Designing a nanobody against a Mu-like prophage FluMu N-terminal domain-containing protein

The target is a Mu-like prophage FluMu N-terminal domain-containing protein from Stappiaceae.

Target sequence: MTTASKTKATATKSAPAQSEADQPKMALRITAKPSGGFRRCGVHHPAEQVDHPEGRFSAAQIRTLKSEANLVVHEL

Starting nanobody, numbered sequentially along the chain: DVQLQESGGGLVQAGGSLRLSCAASGSVNDLQQIGWWRQAPGKEREFVARIYFIIHRTLADSVKGRFTISIDSAENTLALQMNRLKPEDTAVYYCFAKYVREYWGQGTQVTVSS

Predicted structure:
Amino acid sequence: MTTASKTKATATKSAPAQSEADQPKMALRITAKPSGGFRRCGVHHPAEQVDHPEGRFSAAQIRTLKSEANLVVHEL
Amino acid sequence: DVQLQESGGGLVQAGGSLRLSCAASGSVNDLQQIGWWRQAPGKEREFVARIYFIIHRTLADSVKGRFTISIDSAENTLALQMNRLKPEDTAVYYCFAKYVREYWGQGTQVTVSS
């Protein structure tokens, strides 16, 4: 599932149409199980849910992340 | 805690160029966002440009086509290339980074004379 993060703003913030068009497609949702987070594939993953865009991780890295017992990983 | 240090500001004639840099003490690979905001005297701080998860760039409409944002993972730095500068671009430029928490630099002055 593709999730577009939307930021609406005036000219003094982000532009409304630009924010919708420019938001990345999210591909992978990761939460670390340890309360202090967990480092895997070169990234420190916090204990809160973080969505990562398409292209952030290679196919090999995604397989590694999904097999990591210390992470909860969902493809989006 | 993450520390951000801006550099590269200064005085430039309209039509000129400047390149701002922001050095981050944390790894840029851990970033959720990193970018630039600016504040002119008497105005609210406004968005300029950001990179989302090191691969997705967004720029404010007022700077599209003139400014370029980039990240150098080896040097752990963010850059803002500013071309065809206008007096309206005069402001203090702040580096902003979000890991889990949000961090701001102390700012660097950019002054564009007509």
């Amino acid at each position: 599932m593709t999730t577009a993060s939307k930021t609406k703003a005036t000219a003094t913030k982000s532009a409304p149409a630009q924010s919708e068009a420019d938001q990345p497609k999210m591909a992978l949702r990761i939460t670390a199980k340890p309360s202090g987070g967990f480092r895997r594939c070169g990234v420190h993953h916090p204990a809160e849910q973080v969505d990562h865009p398409e292209g952030r991780f290679s196919a090999a890295q995604i397989r590694t992340l999904k097999s990591e017992a210390n992470l909860v990983v969902h493809e989006l | 805690d993450v520390q951000l240090q801006e550099s590269g500001g200064g005085l430039v004639q309209a039509g000129g160029s400047l390149r701002l840099s922001c050095a981050a003490s944390g790894s840029v690979n851990d970033l959720q966002q990193i970018g630039w905001w600016r504040q002119a005297p008497g105005k609210e701080r406004e968005f300029v440009a950001r990179i989302y998860f090191i691969i997705h760039r967004t720029l404010a409409d007022s700077v599209k086509g003139r400014f370029t944002i980039s990240i150098d993972s080896a040097e752990n730095t963010l850059a803002l290339q500013m071309n065809r500068l206008k007096p309206e671009d005069t402001a203090v430029y702040y580096c902003f980074a979000k890991y889990v928490r949000e961090y701001w630099g102390q700012g660097t002055q950019v002054t564009v004379s007509s």

Every structure here is modelled, and every effect is computed from those models rather than measured.

1. What happens with the swaps Q32R in the binder's CDR1 and Y52P and T58N in its CDR2? The starting design, our incumbent, cannot be placed reliably on the target, so the old residues have no known partners. The variant ranks worse and is also unplaced.

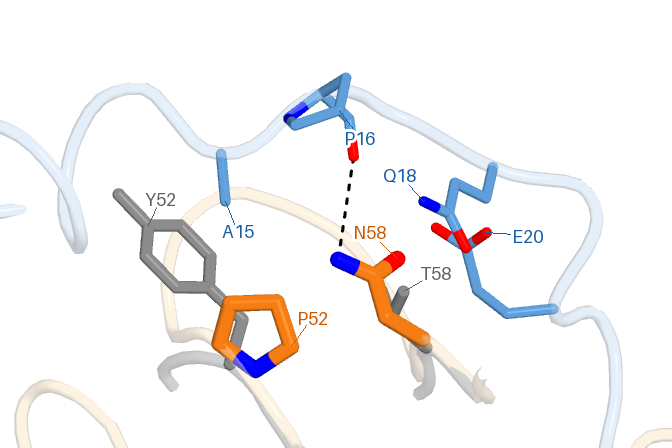
Y52P and T58N near target A15, P16, Q18 and E20, with the old binder overlaid on the new pose; in close-ups, old side chains are gray, new ones orange and target residues blue. Each close-up shows one of several predicted models, with close polar atoms joined by dashes; the text counts only contacts that most of the models share.

2. How do R50K and F53L in CDR2 fare with V100Q in CDR3? Again the old contacts are unknown. Predicted affinity is lower, and no dependable structure emerges to explain why.

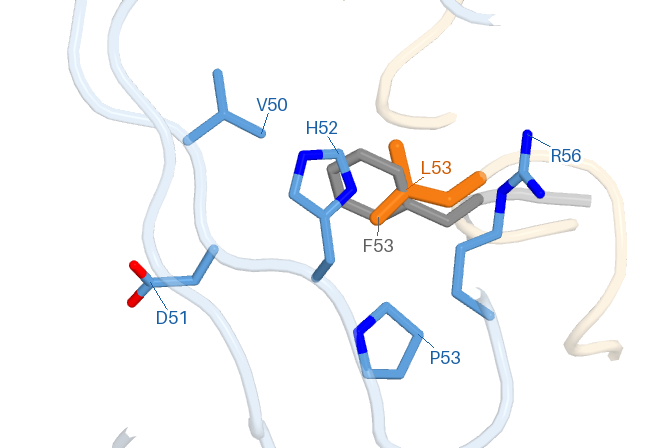
F53L with target V50, D51, H52, P53 and R56.

3. What about F53M, L59Y and V100S, at similarly unplaced positions? Predicted binding is reduced and the pose stays uncertain. This variant and the previous one both remove the binder's aromatic F53 and hydrophobic V100, so either loss might matter.

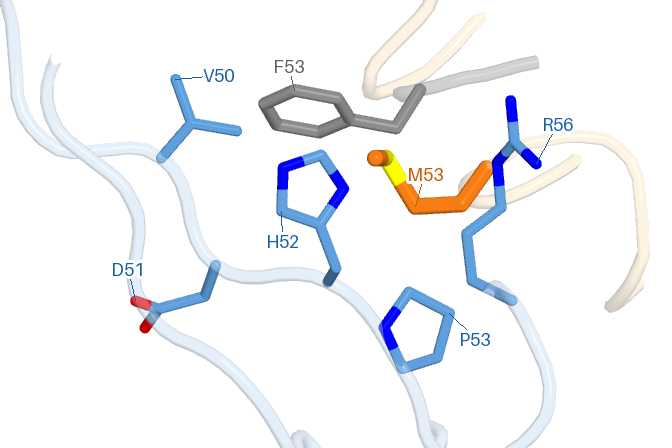
F53M with target V50, D51, H52, P53 and R56.

4. What comes of N29S, H56Y and T58N, where the old residues have no established partners? Predicted binding is essentially unchanged, and the incumbent stays. Contacts do appear: the backbone of binder S29 hydrogen-bonds to target R56, while binder Y56 rests on target P24 and P53 and hydrogen-bonds to the backbone of target E54. Binder N58 finds no lasting partner. Aromatic rings often suit prolines, but these contacts bring no clear gain.

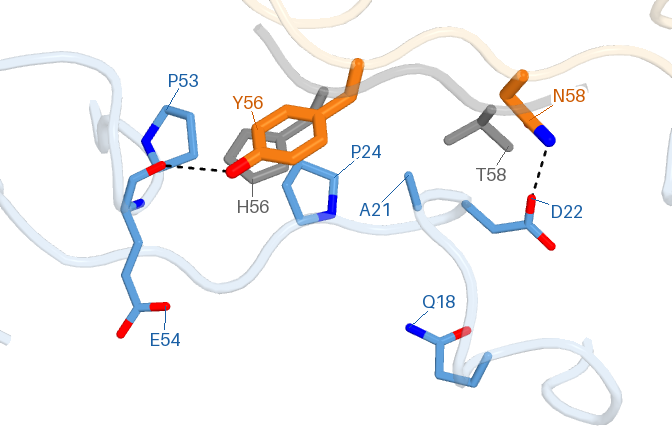
H56Y and T58N near target Q18, P24, P53 and E54.

5. How does the binder respond to D30S, R50Y and T58L, which replace two charged residues and a threonine, all without known contacts? The predicted effect is negative. With no trustworthy pose, the cause stays open.

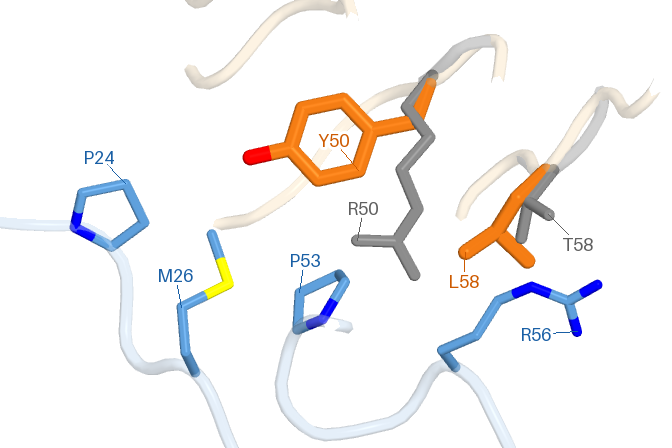
R50Y and T58L near target P24, M26, P53 and R56, with the old binder overlaid on the new pose.

6. What do Q32N, H56F and V100K do at three equally unplaced positions? Together they are predicted to weaken binding. No reliable pose appears, so a ring at binder position 56 does not guarantee one.

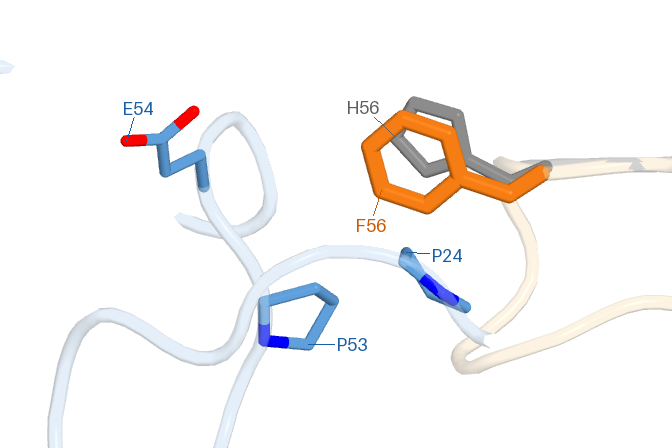
H56F near target P24, P53 and E54, with the old binder overlaid on the new pose.

7. Where do Y52S, F53Y and H56W lead, starting from the same uncertain CDR2? The variant ranks about level and is not kept. Binder Y53 lies against target P53 and hydrogen-bonds to the backbone of target D51, binder W56 covers target P24 and P53, and binder S52 has no stable contact. The prolines again accept a ring without clear predicted benefit.

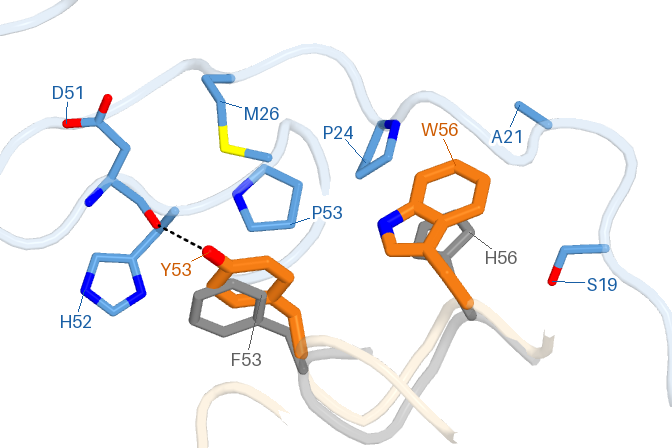
F53Y and H56W near target P24, D51, H52 and P53, with the old binder overlaid on the new pose.

8. What follows from Y52N and T58F, two more CDR2 swaps at residues without known partners? Predicted affinity is far higher, and this variant becomes the incumbent. The binder now has a defined pose, with its F58 against target Q23 and its N52 making no steady contact. The new ring may supply useful surface, or losing the bulky tyrosine may let the loop settle; neither swap is tested alone.

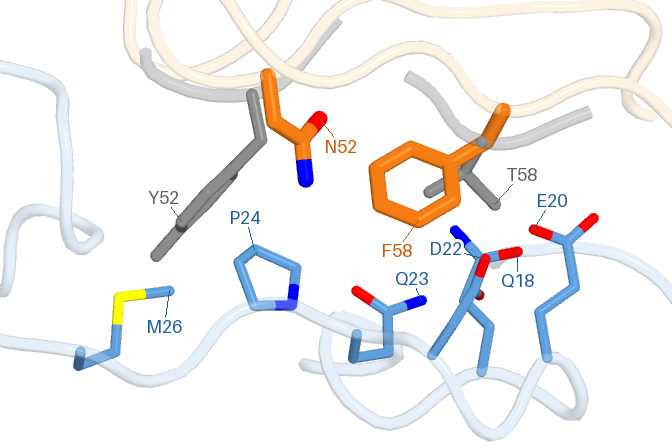
T58F and Y52N near target Q18, Q23, P24 and M26.

9. What is the effect of I54G and H56Y? Binder I54 leans on target R56, and binder H56 on target P24 and P53. Predicted binding is sharply reduced, and the pose is lost. Tyrosine was accommodated in variant 4, though in another background, so suspicion falls on glycine, which removes a packing side chain and loosens the loop.

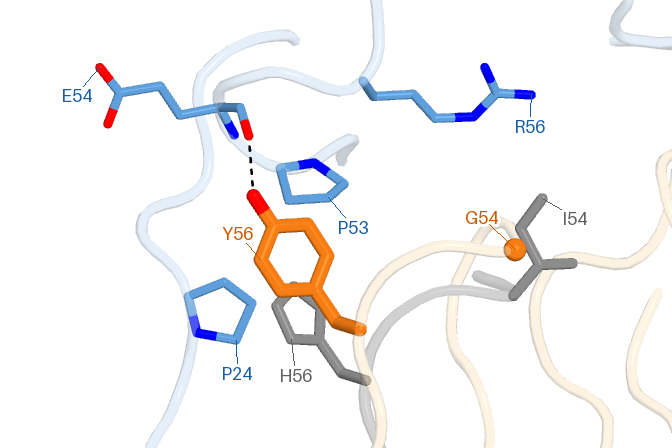
H56Y and I54G with target P24, P53, E54 and R56.

10. How do N29W, Q32W and E102V fare? Binder N29 hydrogen-bonds through its backbone to target R56, binder Q32 sits against target V50, and binder E102 only grazes target T2. The variant ranks far worse and cannot be placed reliably. Two tryptophans may be more than CDR1 can fit against this surface.

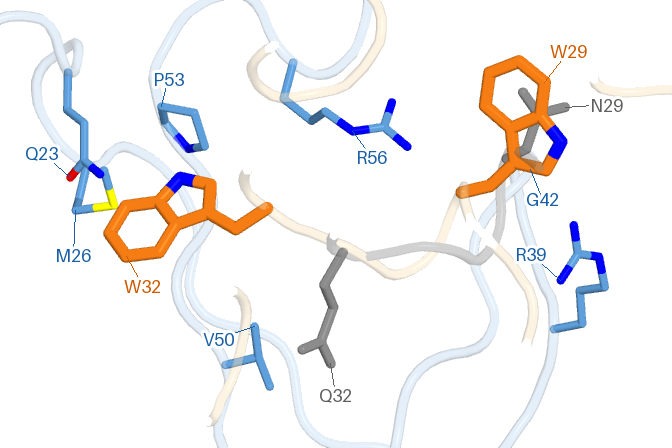
Q32W and N29W near target R39, G42, V50 and R56.

11. What about D30Y, I54Y and L59E? Binder D30 forms a salt bridge with target R39, and both touches target H44 and hydrogen-bonds to its backbone. Binder I54 meets target R56, while binder L59 has no regular partner. The predicted effect is strongly negative, leaving no dependable pose. Tyrosine cannot replace aspartate's negative charge, a plausible cause, although the other swaps may contribute.

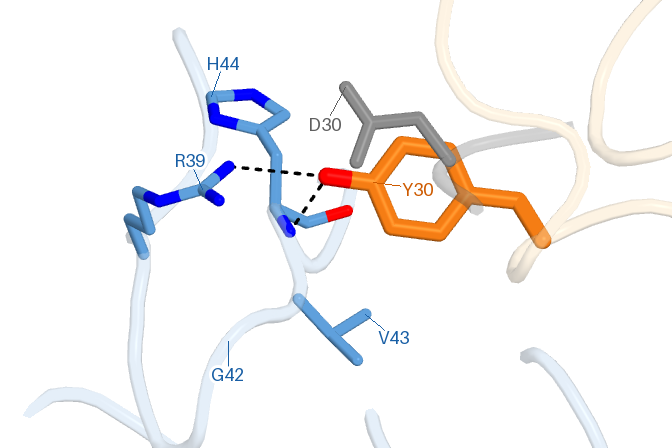
D30Y with target R39, G42, V43 and H44.

12. What results from I54T, F58M and Y99I? Binder I54 and F58 rest on target R56 and Q23, respectively. Binder Y99, in CDR3, hydrogen-bonds to target H44, including its backbone, and lies against target P46. Predicted affinity is much lower, and the pose dissolves. Isoleucine lacks tyrosine's ring and hydroxyl, but all three swaps disturb contacts, so the cost may be shared.

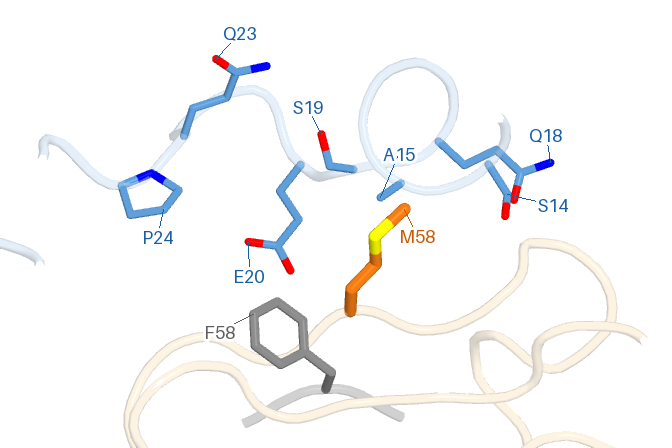
F58M near target Q18, E20, Q23 and P24.

13. How does the design take I54M, F96S and V100L? Binder I54 touches target R56, binder V100 touches target P46 and E48, and binder F96 has no consistent contact. Predicted binding is improved, making this the incumbent. The pose shifts, yet binder M54 and L100 keep the same partners and S96 gains none. Longer nonpolar side chains may fit better against the proline and the carbon stems of arginine and glutamate, though the contacts do not single out a cause.

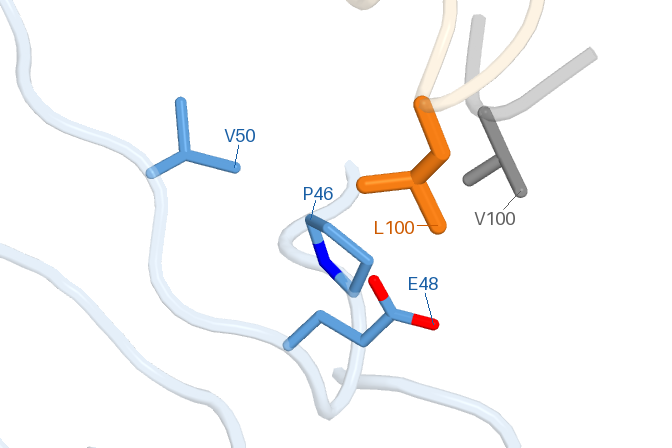
V100L with target P46, E48 and V50.

14. What do H56G and F58D bring? Binder H56 sits on target P24 and P53, while binder F58 has no steady partner in the shifted pose. The pair is predicted to weaken binding greatly, and no reliable pose remains. Glycine probably leaves the prolines uncovered, and aspartate may be unwelcome near the target's acidic E20 and D22.

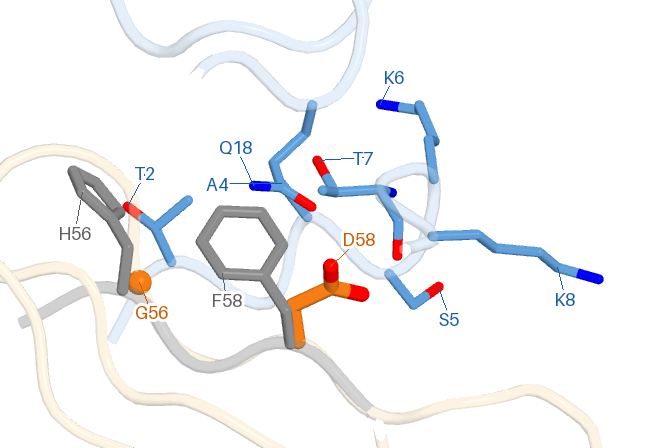
H56G and F58D, with the variant overlaid on the earlier design's pose and target T2, A4, S5, K6, T7, K8 and Q18 drawn.

15. What happens with Q33M, H56M and R57Q? Of the old binder residues, only H56 holds a contact, with target P24 and P53. The variant ranks better and takes over as incumbent, in a different pose. Binder M56 keeps both prolines and reaches target Q23 and M26, the backbone of binder Q57 hydrogen-bonds to target Q23, and binder M33 makes no lasting contact. Flexible methionine may follow this largely nonpolar patch better than histidine, though its contribution is not isolated.

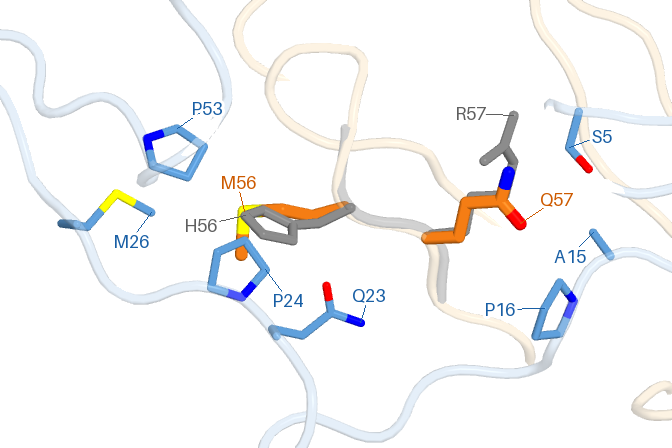
H56M and R57Q near target Q23, P24, M26 and P53, with the old binder overlaid on the new pose.

16. Where do N29Y, F53D and Q57V leave the binder? Its N29 and F53 backbones hydrogen-bond to target R56, and its Q57 backbone to target Q23. The F53 ring spreads across target M26, V50, D51, H52 and P53. Predicted affinity is far lower. The pose shifts and the bonds to target R56 survive, but binder D53 packs only against target P53, and binder V57 loses its hold. Exchanging a broad ring for a small negative group near target D51 is a likely cost.

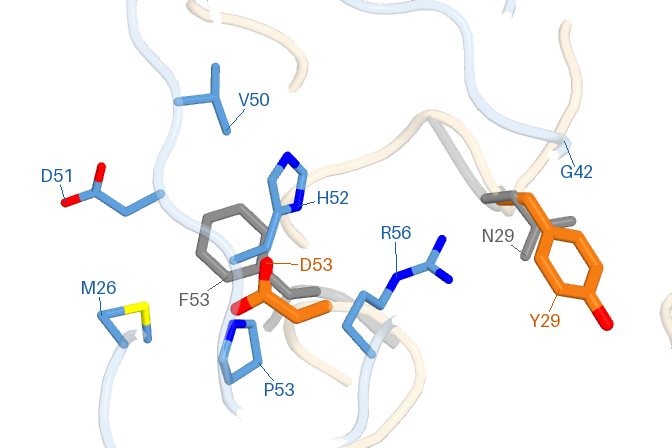
F53D and N29Y with target M26, V50, D51, H52, P53 and R56.

The best design overall is variant 15, which carries Q33M, Y52N, I54M, H56M, R57Q, T58F, F96S and V100L. It ranks far better than the start and has a confidently predicted interface.

Final sequence: DVQLQESGGGLVQAGGSLRLSCAASGSVNDLQMIGWWRQAPGKEREFVARINFMIMQFLADSVKGRFTISIDSAENTLALQMNRLKPEDTAVYYCSAKYLREYWGQGTQVTVSS

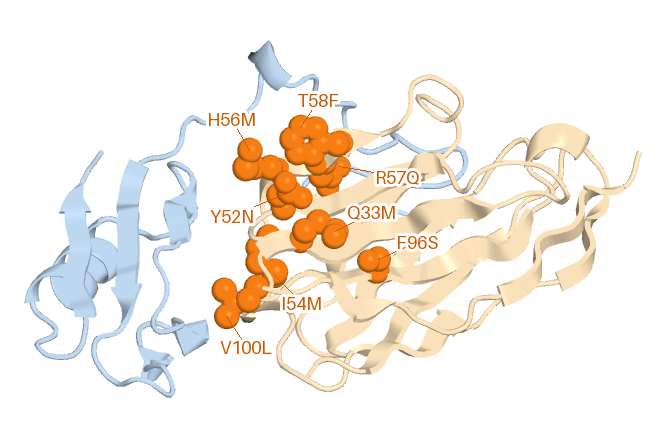
The final complex, with the target pale blue, the binder pale orange and side chains that differ from the start as orange spheres.

The predictions favor a largely hydrophobic CDR2. Binder F53 provides a ring for target M26 and V50 through P53, and binder M56 a flexible chain for target Q23, P24, M26 and P53. Nonpolar M54 and I55 on the binder lie along target R56, while binder F58 and L59 meet target Q23 and A17. Backbone hydrogen bonds from binder N29, F53 and Q57 complete this region.

On either side, the models favor an acidic binder D30 for target R39 and H44, a modestly sized binder Q32 against target V50, a hydrogen-bonding ring at binder Y99 for target H44 and P46, and an aliphatic binder L100 for target P46 and E48. Since swaps always come in groups, the cautions are inferences: in the binder, avoid glycine at 54 or 56, aspartate at 53 or 58, paired tryptophans in CDR1, and the loss of D30 or Y99.